Scientist: What surface of the target does the binder cover?

Colleague: The target is a DUF5615 domain-containing protein from the PVC group, and the binder, a nanobody, covers two helical stretches and their neighboring loops. One stretch carries acidic side chains, while the other offers basic and aromatic ones. Every structure and binding outcome here is computed; none is measured.

Scientist: Here are the sequences, numbered sequentially along each chain rather than by an antibody scheme.

Target: MSLAVYMDVHVPAAVTEGLRRKLLDVRTAQADSAGRLSDEELLARATAVGCVLLTLDADFLEITARWQQHGVPFSGVLFAPQGTPIGRMIEDSELCLAGMTADEFRSRLVHLPLR

Starting binder: QVQLQESGGGSVQAGGSLKLSCAASGRTISDYSIGWFRQAPGQDREFVATISRDDIAIYADSVKGRFTISRDNAKNTGYLQMNSLKPEDTAVYYCAAGKGSILLPEEEVDYWGQGTQVTVSS

Predicted starting complex, target first:
Amino acid sequence: MSLAVYMDVHVPAAVTEGLRRKLLDVRTAQADSAGRLSDEELLARATAVGCVLLTLDADFLEITARWQQHGVPFSGVLFAPQGTPIGRMIEDSELCLAGMTADEFRSRLVHLPLR
Amino acid sequence: QVQLQESGGGSVQAGGSLKLSCAASGRTISDYSIGWFRQAPGQDREFVATISRDDIAIYADSVKGRFTISRDNAKNTGYLQMNSLKPEDTAVYYCAAGKGSILLPEEEVDYWGQGTQVTVSS
């Protein structure tokens, strides 16, 4: 079973559409009316709905480290730096979401691209 | 100046339920995150659950699916519904409030309650 993904507001729509064309379960912060949540609230929301969060926001490097340090679980984060090619985001996100279990992704941040 | 007062603690058999309340006085805490922490004898205080001002809840893995945190801003009160209680849940439970990170790390907690004892018998 592939994992579901929750798209941060700044993720390009082309990535959302590319992952949906690959038949992944894709939710967006916009459709969830979550655009005004703080970054930590967004991570908590994605976790509550059982989704890995895909983001371009480097603030999540510090946020996930803090959650790990305090023993607070989350469903996982895919982080892609600004400027990552759209095709690489789609392909590498699919590899992670299809290839990892929820347990393997729990409380983990994975950097894209995979290289 | 805010005071937090926990209530609803007590003794219950394993499998039972309790509902804790955390009543705030002195000022409205609707802009605060509310949290529940617990401390068993000889152990560090541990995170149980928090709820943000936007009603976003976070739970420790050990209580997820059994405990529900909620808030009623009109009553200036937070709640922790504890179902399917286990002996391992035995602890003093503390209410906390703060405006920083929704994790409510101890250094960002503005107000603590005095604690209420929960005892779960096997």
């Amino acid at each position: 079973m592939s994992l579901a993904v929750y798209m941060d507001v700044h993720v390009p729509a082309a990535v959302t559409e590319g992952l949906r064309r690959k038949l992944l379960d894709v939710r967006t912060a916009q459709a969830d009316s979550a655009g005004r949540l703080s970054d930590e609230e967004l991570l908590a929301r994605a976790t509550a709905v059982g989704c890995v969060l895909l983001t371009l926001d480097a603030d999540f490097l510090e946020i996930t480290a803090r959650w790990q340090q305090h023993g607070v679980p989350f469903s996982g984060v895919l982080f892609a730096p600004q400027g990552t090619p759209i095709g690489r985001m789609i392909e590498d996100s699919e590899l992670c979401l299809a290839g990892m279990t929820a347990d393997e992704f729990r409380s983990r941040l994975v950097h894209l691209p995979l290289r | 100046q805010v005071q937090l007062q926990e209530s609803g603690g007590g003794s219950v058999q394993a499998g039972g339920s309790l509902k804790l309340s955390c009543a705030a006085s002195g000022r409205t805490i609707s802009d605060y995150s509310i949290g529940w922490f617990r401390q068993a004898p000889g152990q560090d205080r541990e995170f149980v659950a928090t709820i943000s001002r936007d009603d976003i809840a976070i739970y420790a893995d050990s209580v997820k699916g059994r405990f529900t945190i909620s808030r009623d801003n009109a009553k200036n009160t937070g709640y922790l519904q504890m179902n399917s209680l286990k002996p391992e849940d035995t602890a003093v439970y503390y209410c906390a409030a703060g405006k920083g990170s929704i994790l409510l790390p101890e250094e960002e907690v503005d107000y603590w309650g005095q604690g209420t004892q929960v005892t779960v018998s096997s």

How do they fit together?

Colleague: The binder's CDR2 loop lies over target Leu37, Glu41 and Ala44, reaching Trp67. Its CDR3 loop spans Glu40 and Glu41 on one side and Arg66, Trp67 and His70 on the other. Its framework meets target Val72 and Pro73. Each round is compared with the incumbent, the best design so far.

Scientist: Does Ile102Leu, in CDR3, weaken binding?

Colleague: No, it is predicted to strengthen it, and this becomes the incumbent. Like isoleucine, leucine rests against target Glu40 and Glu41 and hydrogen-bonds to Glu40 through its backbone. The differences lie elsewhere: binder Ile58 gains target Val72 and binder Asp61 forms a backbone hydrogen bond with Gly71, while binder Leu103 loses Val72 and Pro105 loses His70. Moving the side chain's branch point may let the binder settle differently.

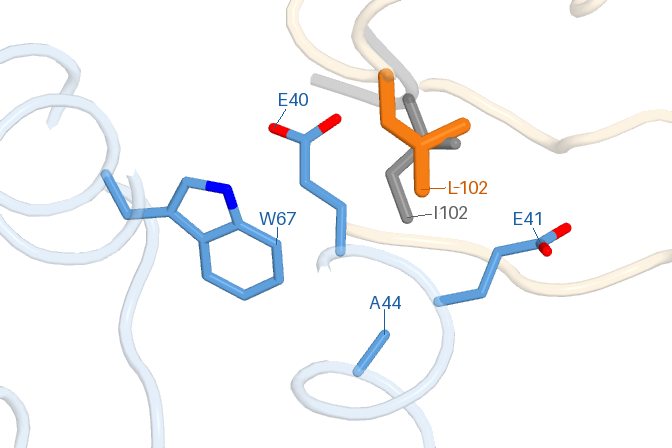
Ile102Leu near target Glu40, Glu41, Ala44 and Trp67, with the old side chain gray, the new one orange and target residues blue. Each close-up shows one of several predicted models, with close polar atoms joined by dashes; the text counts only contacts that most of the models share.

Scientist: Is the binder improved by Leu102His?

Colleague: It appears not; predicted binding worsens sharply, and leucine stays. The variant has no reliable placement on the target. Glutamates have nonpolar stems beneath their charged tips, and a rigid, polar ring may fit those less well than leucine does.

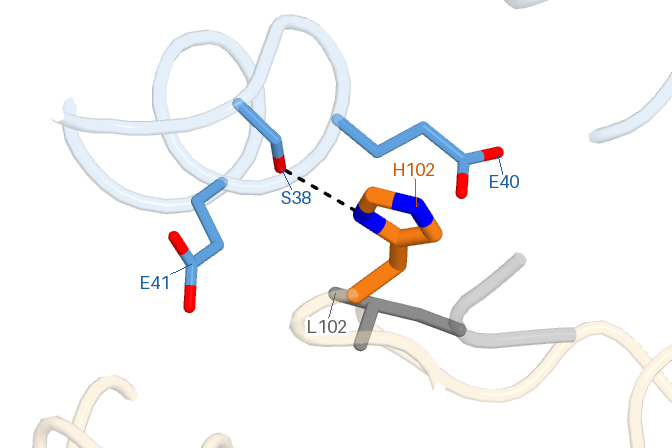
Leu102His beside target Ser38, Glu40 and Glu41.

Scientist: Are Asp54Arg and Asp55Gly in CDR2, with Ser101Asp in CDR3, likely to hurt the interaction?

Colleague: Yes, the prediction is much worse, so all are dropped. Arg54 turns a like-charge encounter with target Glu41 into a salt bridge, but Asp101 brings a new negative charge beside that same glutamate. It also trades serine's hydrogen bonds with Glu40 and Arg66 for one with Ser38, and binder Leu102 loses its bond to Glu40. Position 55 makes no lasting contact either way. Repulsion at 101 is a plausible cause, though these changes aren't separated.

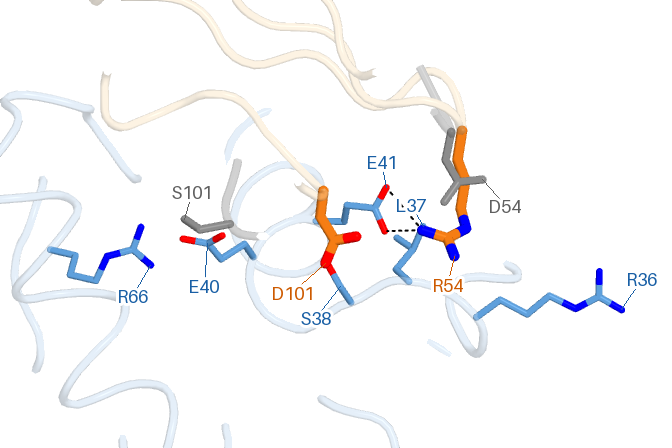
Asp54Arg and Ser101Asp among target Leu37, Ser38, Glu40, Glu41 and Arg66.

Scientist: Explain how Ile56Met, in CDR2, changes binding.

Colleague: It leaves predicted binding about as it is, so isoleucine stays. Methionine keeps the contacts with target Leu37 and Glu41 and extends to Arg45. The spot seems to tolerate a longer nonpolar side chain without rewarding it.

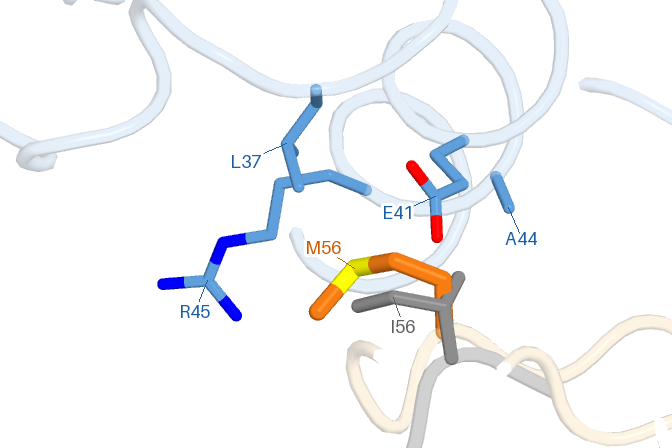
Ile56Met against target Leu37, Glu41, Ala44 and Arg45.

Scientist: What happens to affinity with Tyr59Asn in CDR2, plus Ser101Met and Leu102Phe?

Colleague: Predicted affinity falls steeply, and the incumbent stands. No dependable complex emerges. Binder Tyr59 only grazes the target loop from Gly71 to Pro73. Methionine cannot reproduce Ser101's hydrogen bonds, and phenylalanine adds bulk beside the target glutamates. Crowding there is possible, but no single change can be blamed.

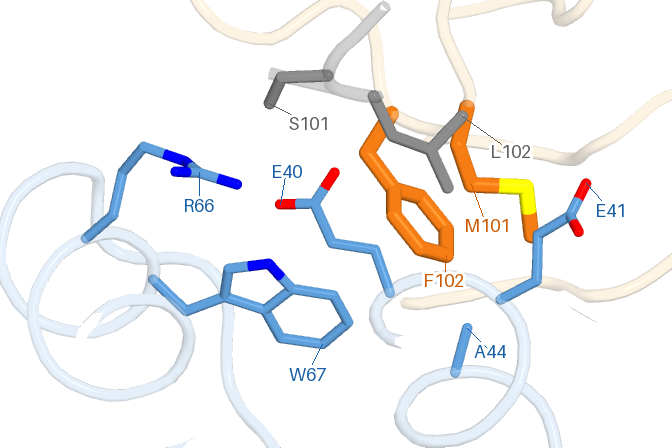
Leu102Phe and Ser101Met near target Glu40, Glu41, Arg66 and Trp67.

Scientist: Say whether Asp54Tyr raises binding.

Colleague: It does in the prediction, giving a new incumbent. Aspartate holds a negative charge close to target Glu41, whereas tyrosine is neutral and lies against Arg36 and Leu37. Relief of repulsion and new surface for the ring may both contribute.

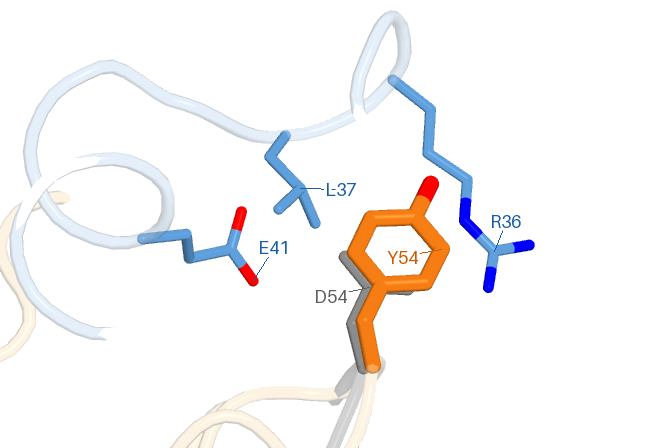
Asp54Tyr beside target Arg36, Leu37 and Glu41.

Scientist: Does Pro105Tyr, in CDR3, weaken binding?

Colleague: Yes, the predicted loss is large, and proline is retained. Proline has no consistent target contact, while tyrosine reaches Arg66 and His70, and binder Leu104 meets Trp67. However, binder Ser101 and Leu102 lose their hydrogen bonds to Glu40, Ile58 leaves Val72, and binder Glu108 approaches the like-charged Glu40. In this setting, accommodating the ring seems to disturb more than it repays.

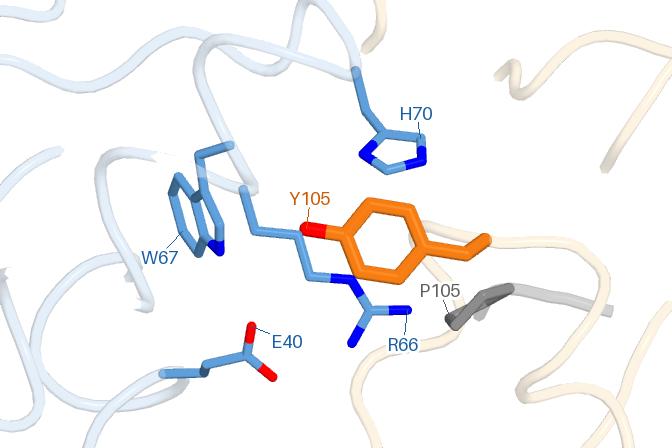
Pro105Tyr near target Glu40, Arg66, Trp67 and His70, with the old binder superimposed on the new pose.

Scientist: Is the binder improved by Ile56Val, Leu104Ile and Pro105Tyr together?

Colleague: It appears not; computed binding is far worse, and none is kept. Val56 preserves the contacts with target Leu37 and Glu41 and adds Ala44. Ile104 touches Trp67, where the incumbent's leucine has no regular partner. Tyr105 lies against Arg66 and His70 and hydrogen-bonds to Glu40. Yet binder residues 101 and 102 again let go of Glu40, and Ile58 of Val72, so the new contacts may come with a strained fit.

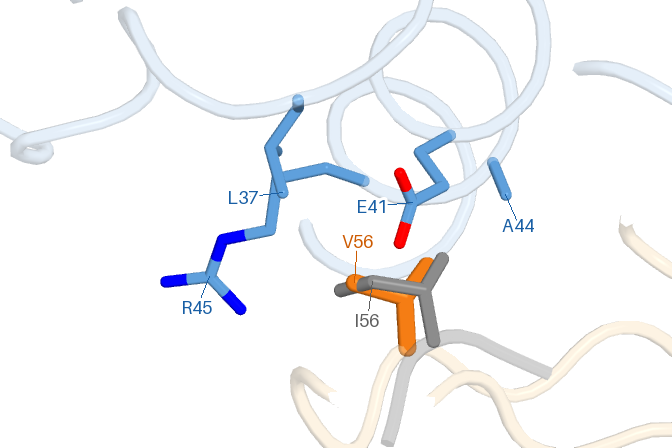
Ile56Val beside target Leu37, Glu41, Ala44 and Arg45.

Scientist: Would Ser52Tyr in CDR2, with Ser101Arg and Leu103Asn in CDR3, hurt the interaction?

Colleague: Yes, it is expected to hurt badly, so the incumbent remains. The binder finds no convincing position. In the incumbent, Ser52 hydrogen-bonds to target Glu41, Ser101 does so to Glu40, and Leu103 nestles against Arg66, Trp67 and His70. Enlarging both serines could crowd the acidic pair, and asparagine gives up nonpolar contact. Any of these might be responsible.

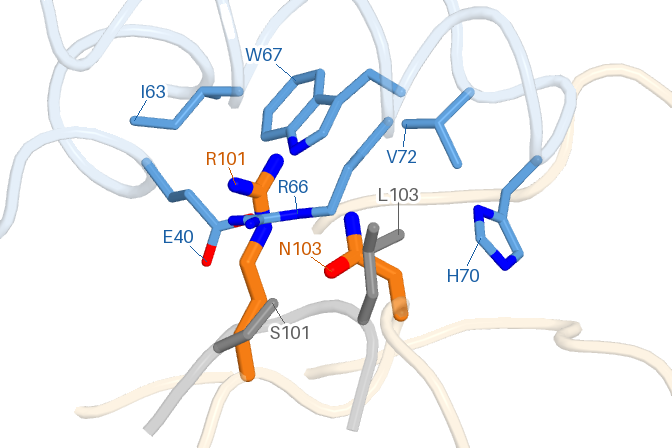
Leu103Asn and Ser101Arg near target Glu40, Arg66, Trp67 and His70, with the variant overlaid on the earlier design's pose.

Scientist: How do Ser52Pro, Tyr54Trp and Tyr59Arg, all in CDR2, change binding?

Colleague: They severely erode predicted binding and are discarded. Without a trustworthy pose, the new contacts are unknown. Proline removes the hydroxyl that bonds to target Glu41 and constrains the backbone. Tryptophan needs more room by Arg36 and Leu37, and arginine adds charge at the edge of the interface. Their individual effects are unresolved.

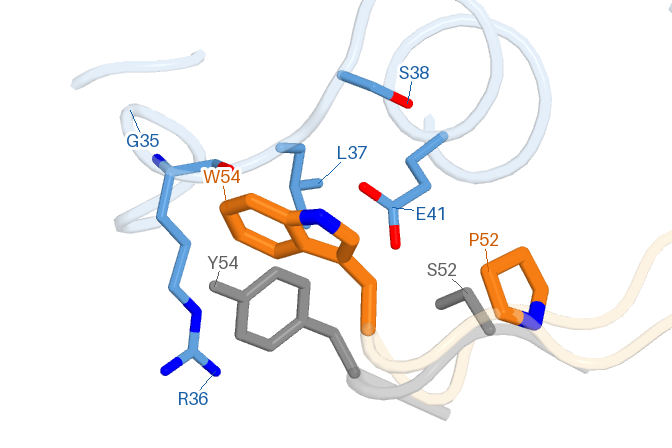
Tyr54Trp and Ser52Pro near target Arg36, Leu37 and Glu41, with the variant placed on the earlier design's pose.

Scientist: What happens to affinity with Ile58Ala in CDR2, alongside Leu104Ile and Pro105Tyr?

Colleague: Predicted affinity rises, and all three enter the incumbent. Ile58 contacts target Trp67 and Val72, whereas alanine merely brushes Ala44. Ile104 now lies against Trp67 and His70, and Tyr105 covers Glu40, Arg66 and His70, hydrogen-bonding to Glu40. Binder Ser101 switches its hydrogen bond from Glu40 to Ser38, and binder Glu107 forms a salt bridge with Arg66. Binder Leu102 loses its bond to Glu40, and Leu103 leaves Arg66.

Losing those Glu40 bonds therefore cannot alone explain the earlier setbacks with Tyr105. Both of those variants have Ile58, so alanine may make room for the rearranged CDR3. That remains an inference, since no comparison isolates position 58.

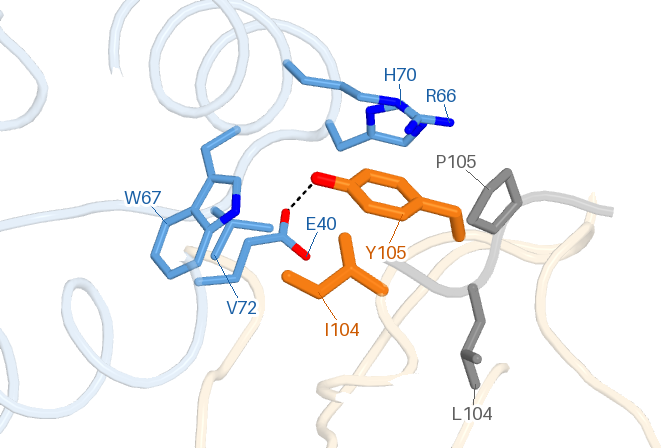
Pro105Tyr and Leu104Ile against target Glu40, Arg66, Trp67, His70 and Val72.

Scientist: Say whether Leu102His, Ile104Asn and Tyr105Asp together raise binding.

Colleague: They don't; they lower predicted binding greatly, and are set aside. No credible arrangement appears. Histidine at 102 is already costly on its own in an earlier design. Asparagine replaces the nonpolar contact with target Trp67 and His70, and aspartate removes the ring while possibly putting negative charge near Glu40.

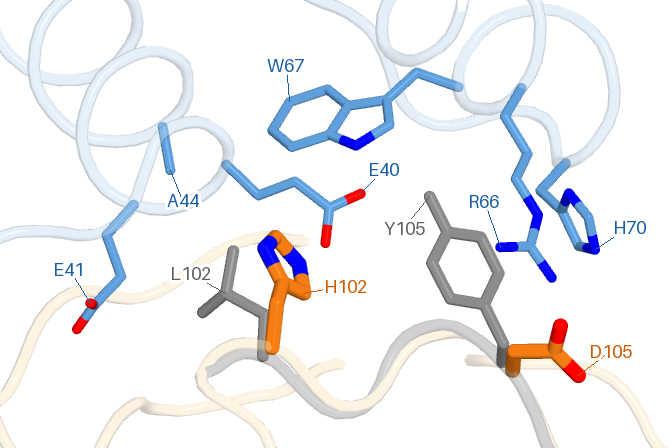
Leu102His and Tyr105Asp near target Glu40, Glu41, Arg66 and His70, with the variant superimposed on the earlier design's pose.

Scientist: Does the reversal Tyr105Pro weaken binding?

Colleague: Yes, by a wide margin in the prediction, so tyrosine stays. Proline gives up the contacts with target Glu40, Arg66 and His70. Binder Ile104 also loses Trp67, Ser101 loses Ser38, and Glu107 loses its salt bridge. Binder Leu102 regains its bond to Glu40 and Leu103 meets Trp67 and Val72, evidently without compensating. Tyrosine is thus harmful in the earlier design but valuable beside Ala58 and Ile104.

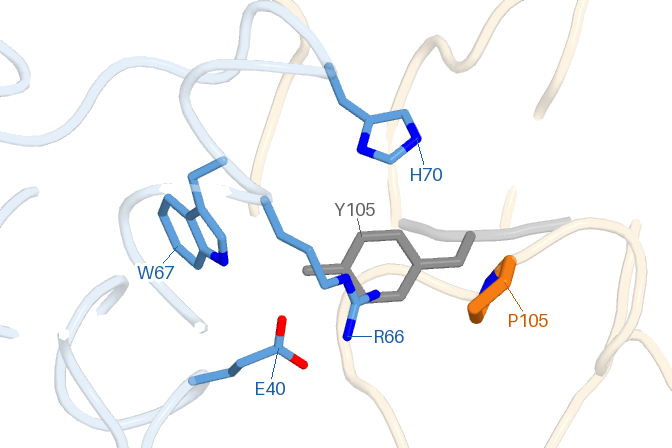
Tyr105Pro near target Glu40, Arg66, Trp67 and His70.

Scientist: Is the binder improved by Leu102Lys?

Colleague: It appears not; predicted binding drops heavily, and leucine is kept. A positive charge looks attractive beside target Glu40 and Glu41, yet the complex becomes too uncertain to interpret. As with histidine, the likely reading is that this site prefers a compact nonpolar side chain.

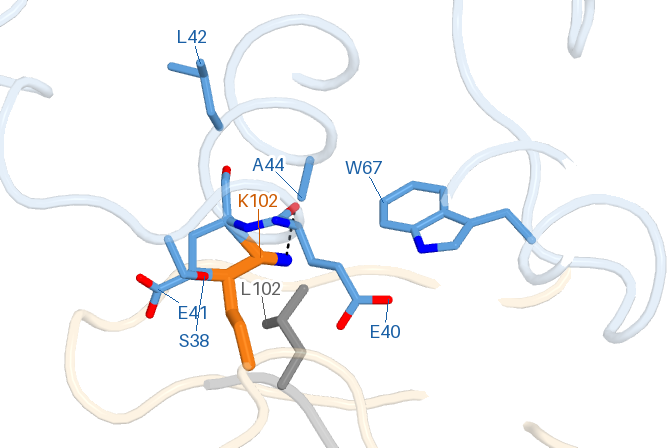
Leu102Lys among target Glu40, Glu41, Ala44 and Trp67.

Scientist: Is Ser52His likely to hurt the interaction?

Colleague: Yes, it is predicted to hurt considerably, and serine remains. No well-defined binding mode survives. Serine sits against target Glu41 and hydrogen-bonds to it. Histidine can donate a hydrogen bond too, but its ring may be too large to do so here.

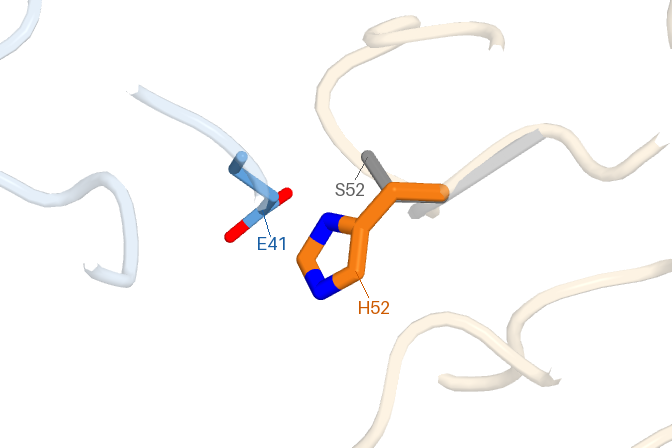
Ser52His beside target Glu41, with the variant overlaid on the earlier design's pose.

Scientist: Explain how Glu107Asp, in CDR3, changes binding.

Colleague: It leaves computed binding essentially unchanged, so glutamate stays. The shorter aspartate loses the salt bridge to target Arg66 and finds no other lasting partner. That bridge seems to contribute little, perhaps because water competes for both charges.

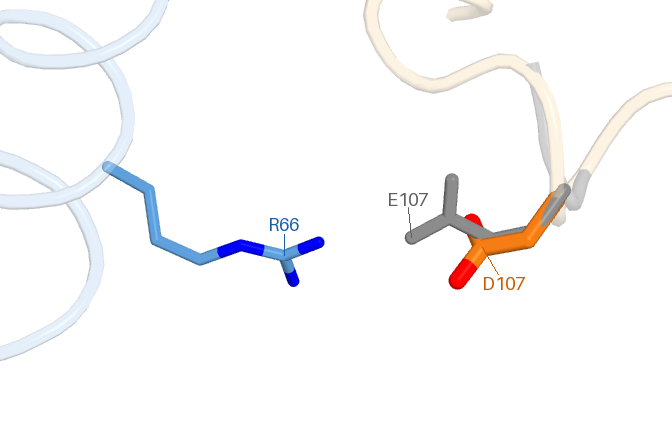
Glu107Asp near target Arg66.

Scientist: Which design comes out best overall?

Colleague: The one carrying Asp54Tyr, Ile58Ala, Ile102Leu, Leu104Ile and Pro105Tyr. It is predicted to bind far better than the start, with a confidently modelled interface.

Final binder: QVQLQESGGGSVQAGGSLKLSCAASGRTISDYSIGWFRQAPGQDREFVATISRYDIAAYADSVKGRFTISRDNAKNTGYLQMNSLKPEDTAVYYCAAGKGSLLIYEEEVDYWGQGTQVTVSS

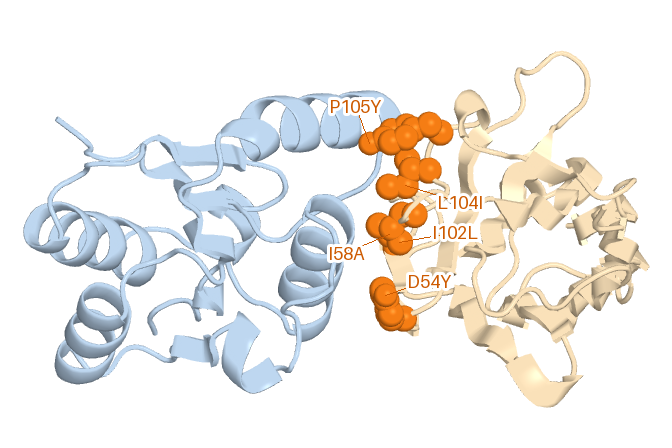
The whole final complex, with the target pale blue, the binder pale orange and the side chains that differ from the start as orange spheres.

Scientist: What does this target want from a binder?

Colleague: Around target Glu40 and Glu41, the predictions favor small hydroxyl side chains and nonpolar cover: Ser52 bonding to Glu41, Ser101 to nearby Ser38, and Leu102 against both glutamates. Beside target Leu37, they favor tyrosine over aspartate at binder position 54, and isoleucine or methionine at 56.

Across target Arg66, Trp67 and His70, they favor Ile104 and Tyr105 in combination with the small Ala58. The framework completes the interface, with Phe47 against target Val72 and Asp61 meeting Gly71, Pro73 and Arg106.

They disfavor histidine or lysine at 102, histidine at 52, and Tyr105 added while Ile58 remains. Acidic side chains close to the target glutamates also look risky, but an opposite charge is no guarantee: the modelled gains here seem to depend more on shape and on changes that fit together.